# A Nanobody Against Gamma-Glutamylcyclotransferase

The starting design was a nanobody of 112 residues, set against a mostly loop-built surface of gamma-glutamylcyclotransferase from Phaeodactylibacter sp. All structures here were modeled, and every effect on binding is a prediction, not a measurement.

Target sequence: MNTNLFVYGTLLQPLTTRVGQYLRGNSELLGDAFVPGRLHDLGRYPGLWYDAGSPKRIYGQVFRLYSPEQVLKALDHYEGIDPATPSQNEYRREEVLANLNLRPTRCWCYVLNHPPDGLPEIFCGNYLDYISGSGLHRDFLDTV

Starting nanobody, numbered sequentially rather than by an antibody scheme: EVQLVESGGGLVQAGGSLRLSCVASGITLSKGRLAWYRQPPGNERDWVATIYKGYTDYADSVKGRFTVSRDNAKNTLYLQMNSLEPEDTATYYCWDYSHAIWGQGTLVTVSS

A model of the two together, with the target as the first chain:
């Protein structure tokens, strides 16, 4: 099983979400990376529309998971992935090709399940820069 | 067919109040994650507020002035907007995260 996870939003270091802390306690940060695509603002969290042909870079981090089956199961739940209703999930987990230190690296990633037409675009492609000073990004989902 | 239809927009003076409605058909709003967005003239849509189950959250620019709620019996999402400012002028849209659908929007104009 692929052990690498690319994150671009609320799971990024140094954000203080509960699930981000779980990820960091169960993985090793390999470094900064980017993927081709578009990044959109969903209110308190972003969404990635992955597009291998896009000239735009979406910046994030790659983590190597110590126990990928266990960690990904927990993250699937956090991302609201219900296998019984796949067409109604905001995200799906798929493999993407991330550029990590100029090396193409296969990573799991939580990408938007539906085209994000009409949602505001984060043009800089960098969520930490976009929110400046970190916010209460995914805490809304954790408290509900 | 799944549809969201906004209403309640109009012209209002600064300091005034307005309540927007978003009526859903073809889906049940009571279980969904729902949001209000707004698009100021010449700009991208901005997130305004989200409701999910009993929890609500707001953009910093509207916190304390706007209240999102829903009436499950009417399958309707509301946005109560108080202490309106000219910067609140925008077309307001409702959004359903699960079905990835927008309403057609309702225009709010706040005059000074």
């Amino acid at each position: 099983m692929n052990t690498n996870l690319f994150v671009y939003g609320t799971l990024l270091q140094p954000l203080t979400t509960r699930v981000g802390q779980y990820l960091r306690g169960n993985s090793e940060l390999l470094g900064d990376a980017f993927v081709p695509g578009r990044l959109h603002d969903l209110g308190r969290y972003p969404g990635l529309w992955y597009d291998a042909g896009s000239p735009k870079r979406i910046y994030g981090q790659v983590f190597r998971l110590y126990s990928p089956e266990q960690v990904l199961k927990a993250l699937d739940h956090y991302e609201g992935i219900d296998p019984a209703t796949p067409s109604q999930n905001e995200y799906r987990r798929e493999e993407v090709l991330a550029n990590l230190n100029l090396r193409p690296t296969r990573c799991w990633c939580y990408v938007l399940n539906h085209p994000p037409d009409g949602l505001p675009e984060i043009f800089c492609g960098n969520y930490l820069d976009y929110i400046s000073g970190s916010g209460l990004h995914r805490d809304f989902l954790d408290t509900v | 067919e799944v549809q969201l239809v906004e209403s309640g927009g109009g012209l209002v003076q600064a300091g005034g109040s307005l309540r927007l409605s978003c009526v859903a058909s073809g889906i049940t709003l009571s279980k969904g994650r729902l949001a209000w967005y707004r698009q100021p003239p010449g700009n991208e849509r901005d997130w305004v507020a989200t409701i999910y189950k009993g929890y609500t959250d707001y953009a910093d620019s509207v916190k304390g002035r706007f209240t999102v709620s829903r009436d499950n019996a009417k399958n309707t999402l509301y946005l109560q907007m108080n202490s309106l400012e000219p910067e609140d002028t925008a077309t307001y849209y409702c959004w359903d995260y699960s079905h990835a659908i927008w309403g057609q929007g309702t225009l709010v104009t706040v005059s000074s």

The binder used its framework as well as its CDR loops. Its Y37 and Y97 hydrogen-bonded to the backbone of target L42, while R33 and D57 formed salt bridges with target E90 and R44, respectively. Binder Y37, W47, W95 and W102 lay against target stretches G43–R44 and G118–P120.

Each variant was built on the current lead, the best design up to that point, and compared with it.

## CDR2 and its partners in CDR3

The first variant, Y52->H/Y55->F, changed two CDR2 tyrosines that had no steady hold on the target. It may well bind far less tightly than the starting design. No reliable pose emerged, and the original contacts did not explain the loss.

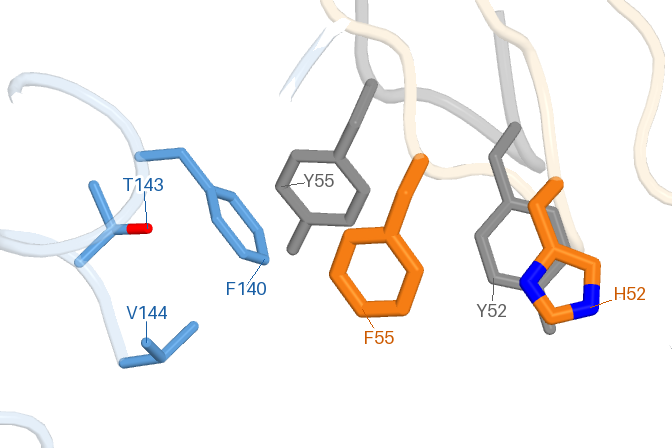
Y52->H/Y55->F near target F140, T143 and V144, with old side chains in gray, new ones in orange and target residues in blue. Only one of the repeated predictions is pictured each time, with dashes for its possible hydrogen bonds; the description keeps to bonds found in a majority of the models.

Y55->G/S98->Y removed the same noncontacting ring at 55 and enlarged a CDR3 serine that rested against target Q88. It would seem that the pair lowered affinity. The binder could not be placed with confidence, and neither mutation could be singled out.

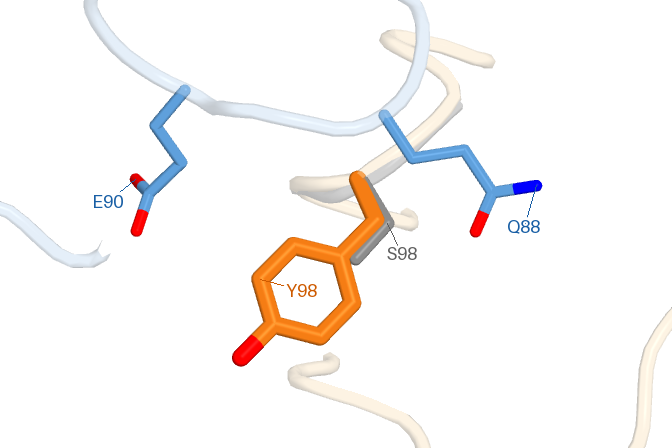
S98->Y near target Q88 and E90, with the variant laid onto the earlier design's pose.

In Y58->D/A59->Y, the tyrosine being replaced hydrogen-bonded through its backbone to target R44, while the alanine had no lasting contact. Against the target, this variant was predicted to perform better, and it became the current lead. D58 kept the bond, which needs no particular side chain, and Y59 found no steady partner, so the contacts left the gain unexplained.

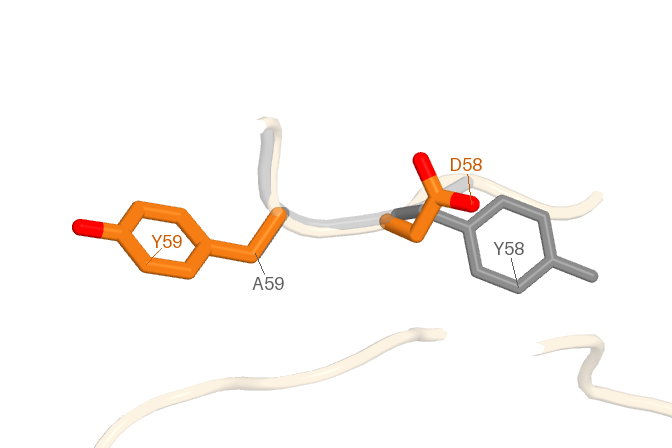
Y58->D/A59->Y, with no target residue close enough to be drawn.

Y52->R/K53->F altered two CDR2 residues that were not engaging the target. Carrying these mutations, the modeled complex appeared less stable than the current lead. R52 packed against target Y45 and hydrogen-bonded to it, and F53 stayed free, but binder D57 and D58 both lost their grip on target R44. The new contacts probably did not make up for the lost salt bridge and backbone bond.

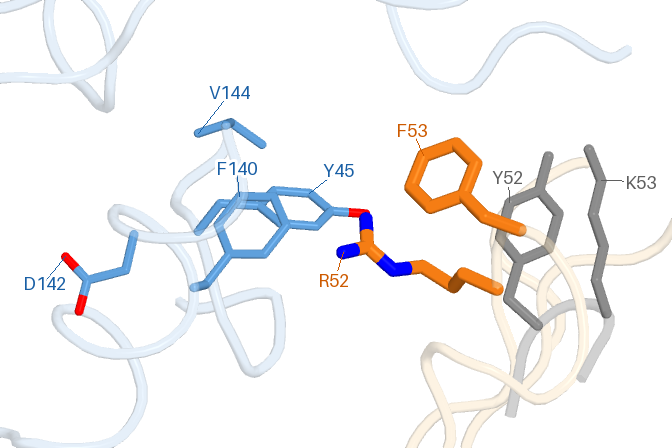
Y52->R/K53->F near target Y45, F140, D142 and V144.

D57->W/Y97->N replaced both the aspartate paired with target R44 and the tyrosine that bonded to target L42 and lay against E90. In the model, it seemed to strongly disfavor complex formation. No dependable pose was found, plausibly because two polar anchors were removed at once.

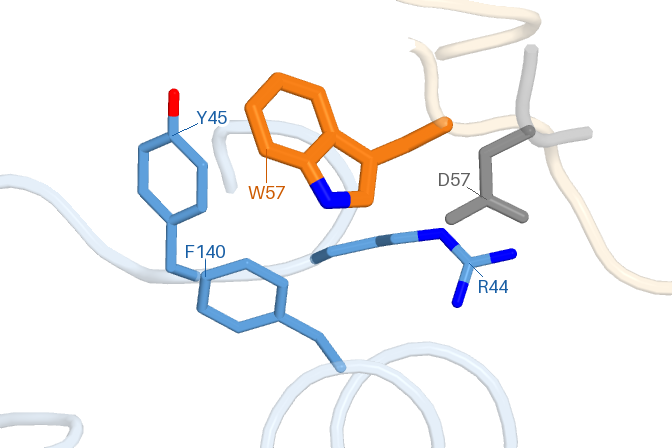
D57->W near target R44, Y45 and F140.

## CDR3 and the surrounding target loops

A100->G removed a CDR3 methyl group that packed against target H114. With it, the binder was predicted to hold the target more firmly, and the variant became the current lead. G100 only grazed H114, and two other contacts lapsed: binder E44 with target F123, and binder S98 with target Q88. Glycine may have let the loop settle more comfortably, a benefit that outweighed the lost packing.

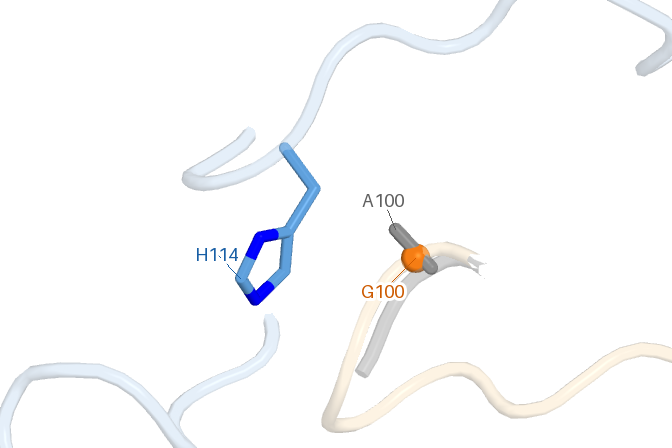
A100->G beside target H114.

Y97->V shortened the residue spanning target E90 and the L42 backbone. Taken alone, this variant may well bind far less tightly than the current lead. Valine still touched E90 but made no bond to L42. Binder S98 gained packing and a hydrogen bond at target Q88, while H99 left Q88 and D57 stopped packing against target R44. The likely cause was that valine has neither the reach nor the hydroxyl of tyrosine.

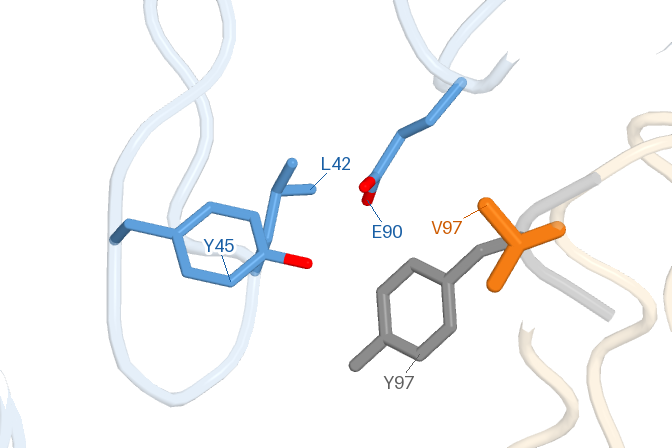
Y97->V near target L42, Y45 and E90.

S98->N/G100->R changed two residues beside target H114: the serine bonded to it through the backbone, and the glycine brushed it. The prediction left affinity much lower. The pose was too uncertain to interpret, though a long arginine in place of glycine may have crowded the loop.

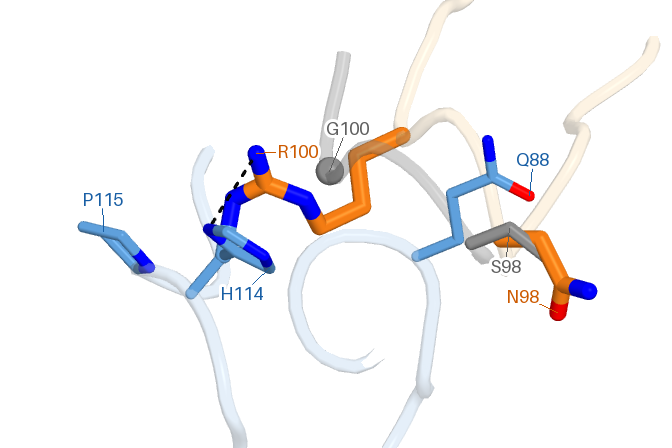
S98->N/G100->R near target Q88, H114 and P115.

S98->Y was next tried alone, at the serine whose backbone bonded to target H114. This variant was predicted to perform worse than the current lead. Y98 kept that bond and packed against target E90, while binder E44 and Y97 regained packing with target F123 and L42, respectively. The added contacts did not account for the decline, although a bulky ring may sit poorly here.

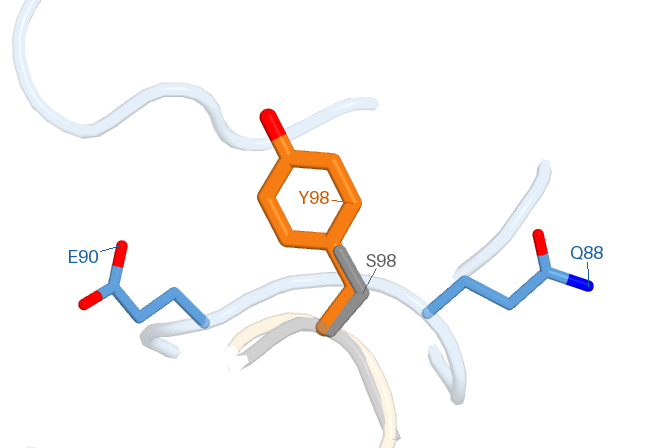
S98->Y near target Q88 and E90.

G100->S put a small polar side chain on the residue that skimmed target H114. The modeled complex appeared less stable. S100 packed against H114 and binder E44 met target F123 again, but the backbone bond from binder S98 to H114 disappeared. Even a small side chain may thus have disturbed the loop's fit.

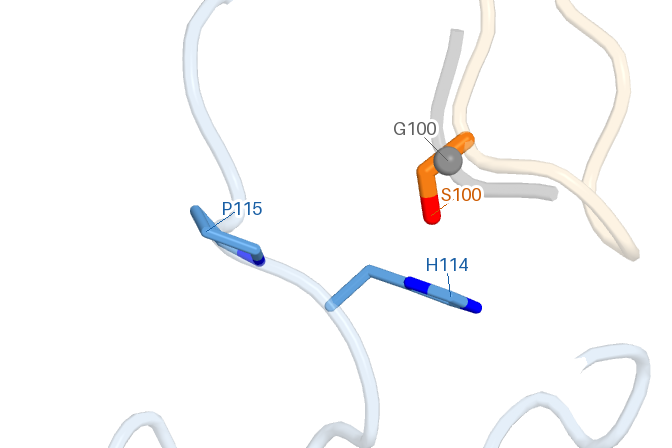
G100->S near target H114 and P115.

W95->I/G100->N exchanged the tryptophan resting on target L119 and the glycine at the edge of H114. Relative to the current lead, it was predicted to disfavor complex formation sharply. No trustworthy pose resulted. A smaller hydrophobic surface at 95, added bulk at 100, or both could have been responsible.

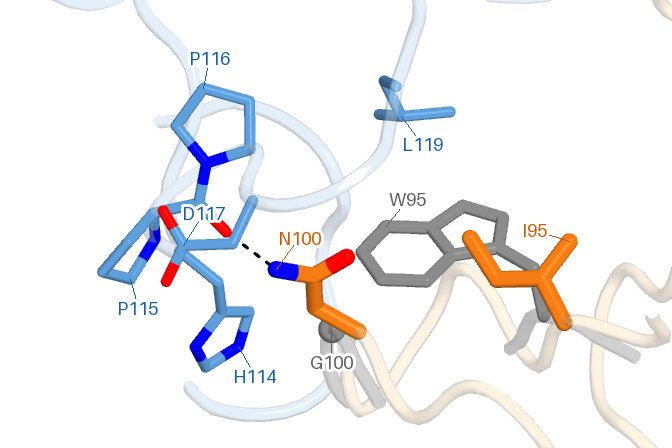
W95->I/G100->N near target H114, P115, P116, D117 and L119.

S98->K placed a long, positive side chain on the residue backbone-bonded to target H114. With it, the modeled binder held the target less firmly. K98 preserved the bond and lay against target Q88, yet formed no salt bridge with nearby E90. Like the tyrosine result, this suggested that the position suits a small residue.

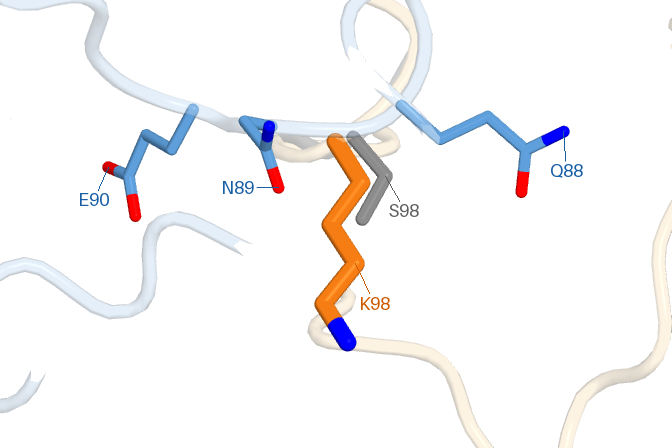
S98->K near target Q88, N89 and E90.

Y97->N, now on its own, again replaced the tyrosine linking target L42 and E90. This variant may well bind much less tightly. N97 hydrogen-bonded to E90 and binder S98 packed against target Q88, but the L42 bond was gone. As with valine, the shorter side chain apparently could not bridge the two target loops.

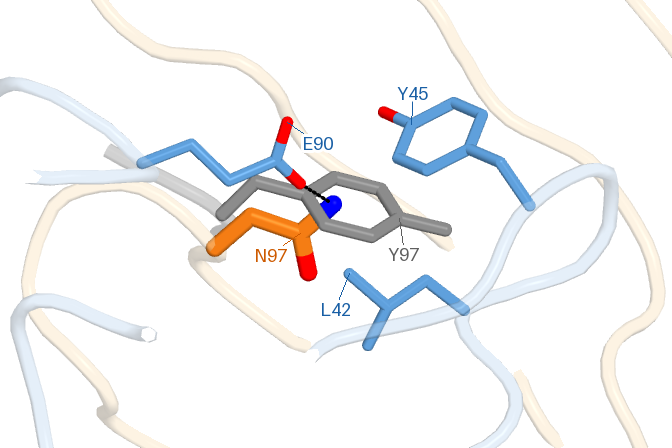
Y97->N near target L42, Y45 and E90.

Y97->F/G100->I removed the hydroxyl from the tyrosine bonded to target L42 and added a branched side chain where glycine had grazed H114. Predicted affinity ended up far lower, and the binder had no well-defined placement. Phenylalanine cannot make that side-chain hydrogen bond, but the simultaneous change at 100 prevented a clean test of the hydroxyl.

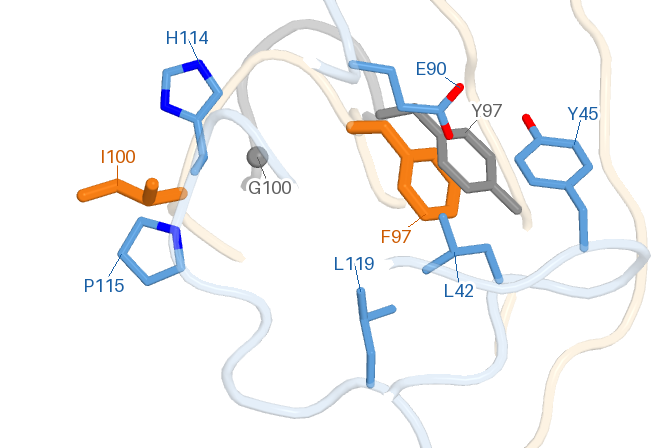
Y97->F/G100->I near target L42, Y45, E90, H114, P115 and L119.

## The CDR2 flank

Y55->I/D58->Y replaced a tyrosine with no steady contact and restored the original residue at 58, where the backbone bonded to target R44. Against the target, the variant was predicted to perform better, and it became the current lead. I55 stayed clear of the target, Y58 kept the bond, and binder S98 regained packing with target Q88. The mutated residues' own contacts offered no explanation, and neither change could be credited alone.

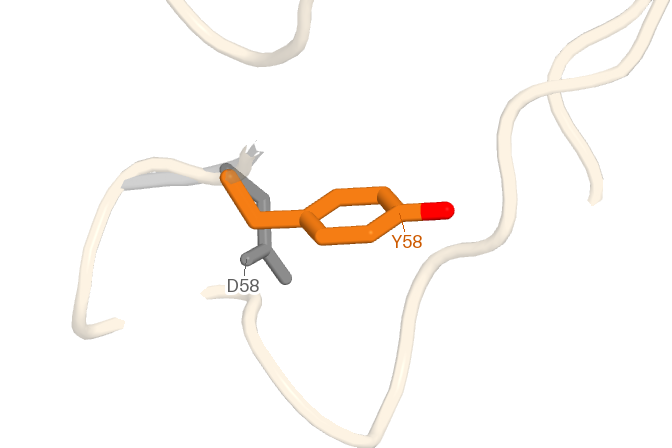
D58->Y, with no target residue close enough to be drawn.

## What the target asks of a binder

That last variant was the best overall. It differed from the start by Y55->I/A59->Y/A100->G and was predicted to bind far better, with a confidently modeled interface.

Final nanobody: EVQLVESGGGLVQAGGSLRLSCVASGITLSKGRLAWYRQPPGNERDWVATIYKGITDYYDSVKGRFTVSRDNAKNTLYLQMNSLEPEDTATYYCWDYSHGIWGQGTLVTVSS

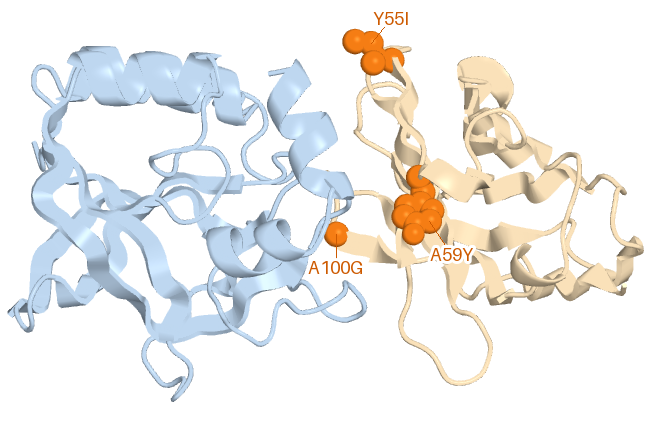
The final complex, with the target in pale blue, the binder in pale orange and side chains that differ from the start as orange spheres.

The predictions favor tyrosine at binder position 97, long enough to lie against target E90 while hydrogen-bonding to the L42 backbone. They also favor a compact CDR3, with serine at 98 beside target Q88 and H114, and glycine at 100.

The best model kept complementary charges, binder R33 against target E90 and binder D57 against target R44. Its aromatic residues Y37, W95 and W102 covered target L119, and W47 and Y59 met target L136. Position 58 bonded to target R44 through its backbone with either tyrosine or aspartate. These roles are less certain, since none of these residues was changed alone. Binder D60 also remained near the like-charged target D139, an untested possible weakness.

The predictions argue against shortening residue 97, enlarging 98 or 100, and accepting new CDR2 contacts at the expense of those with target R44.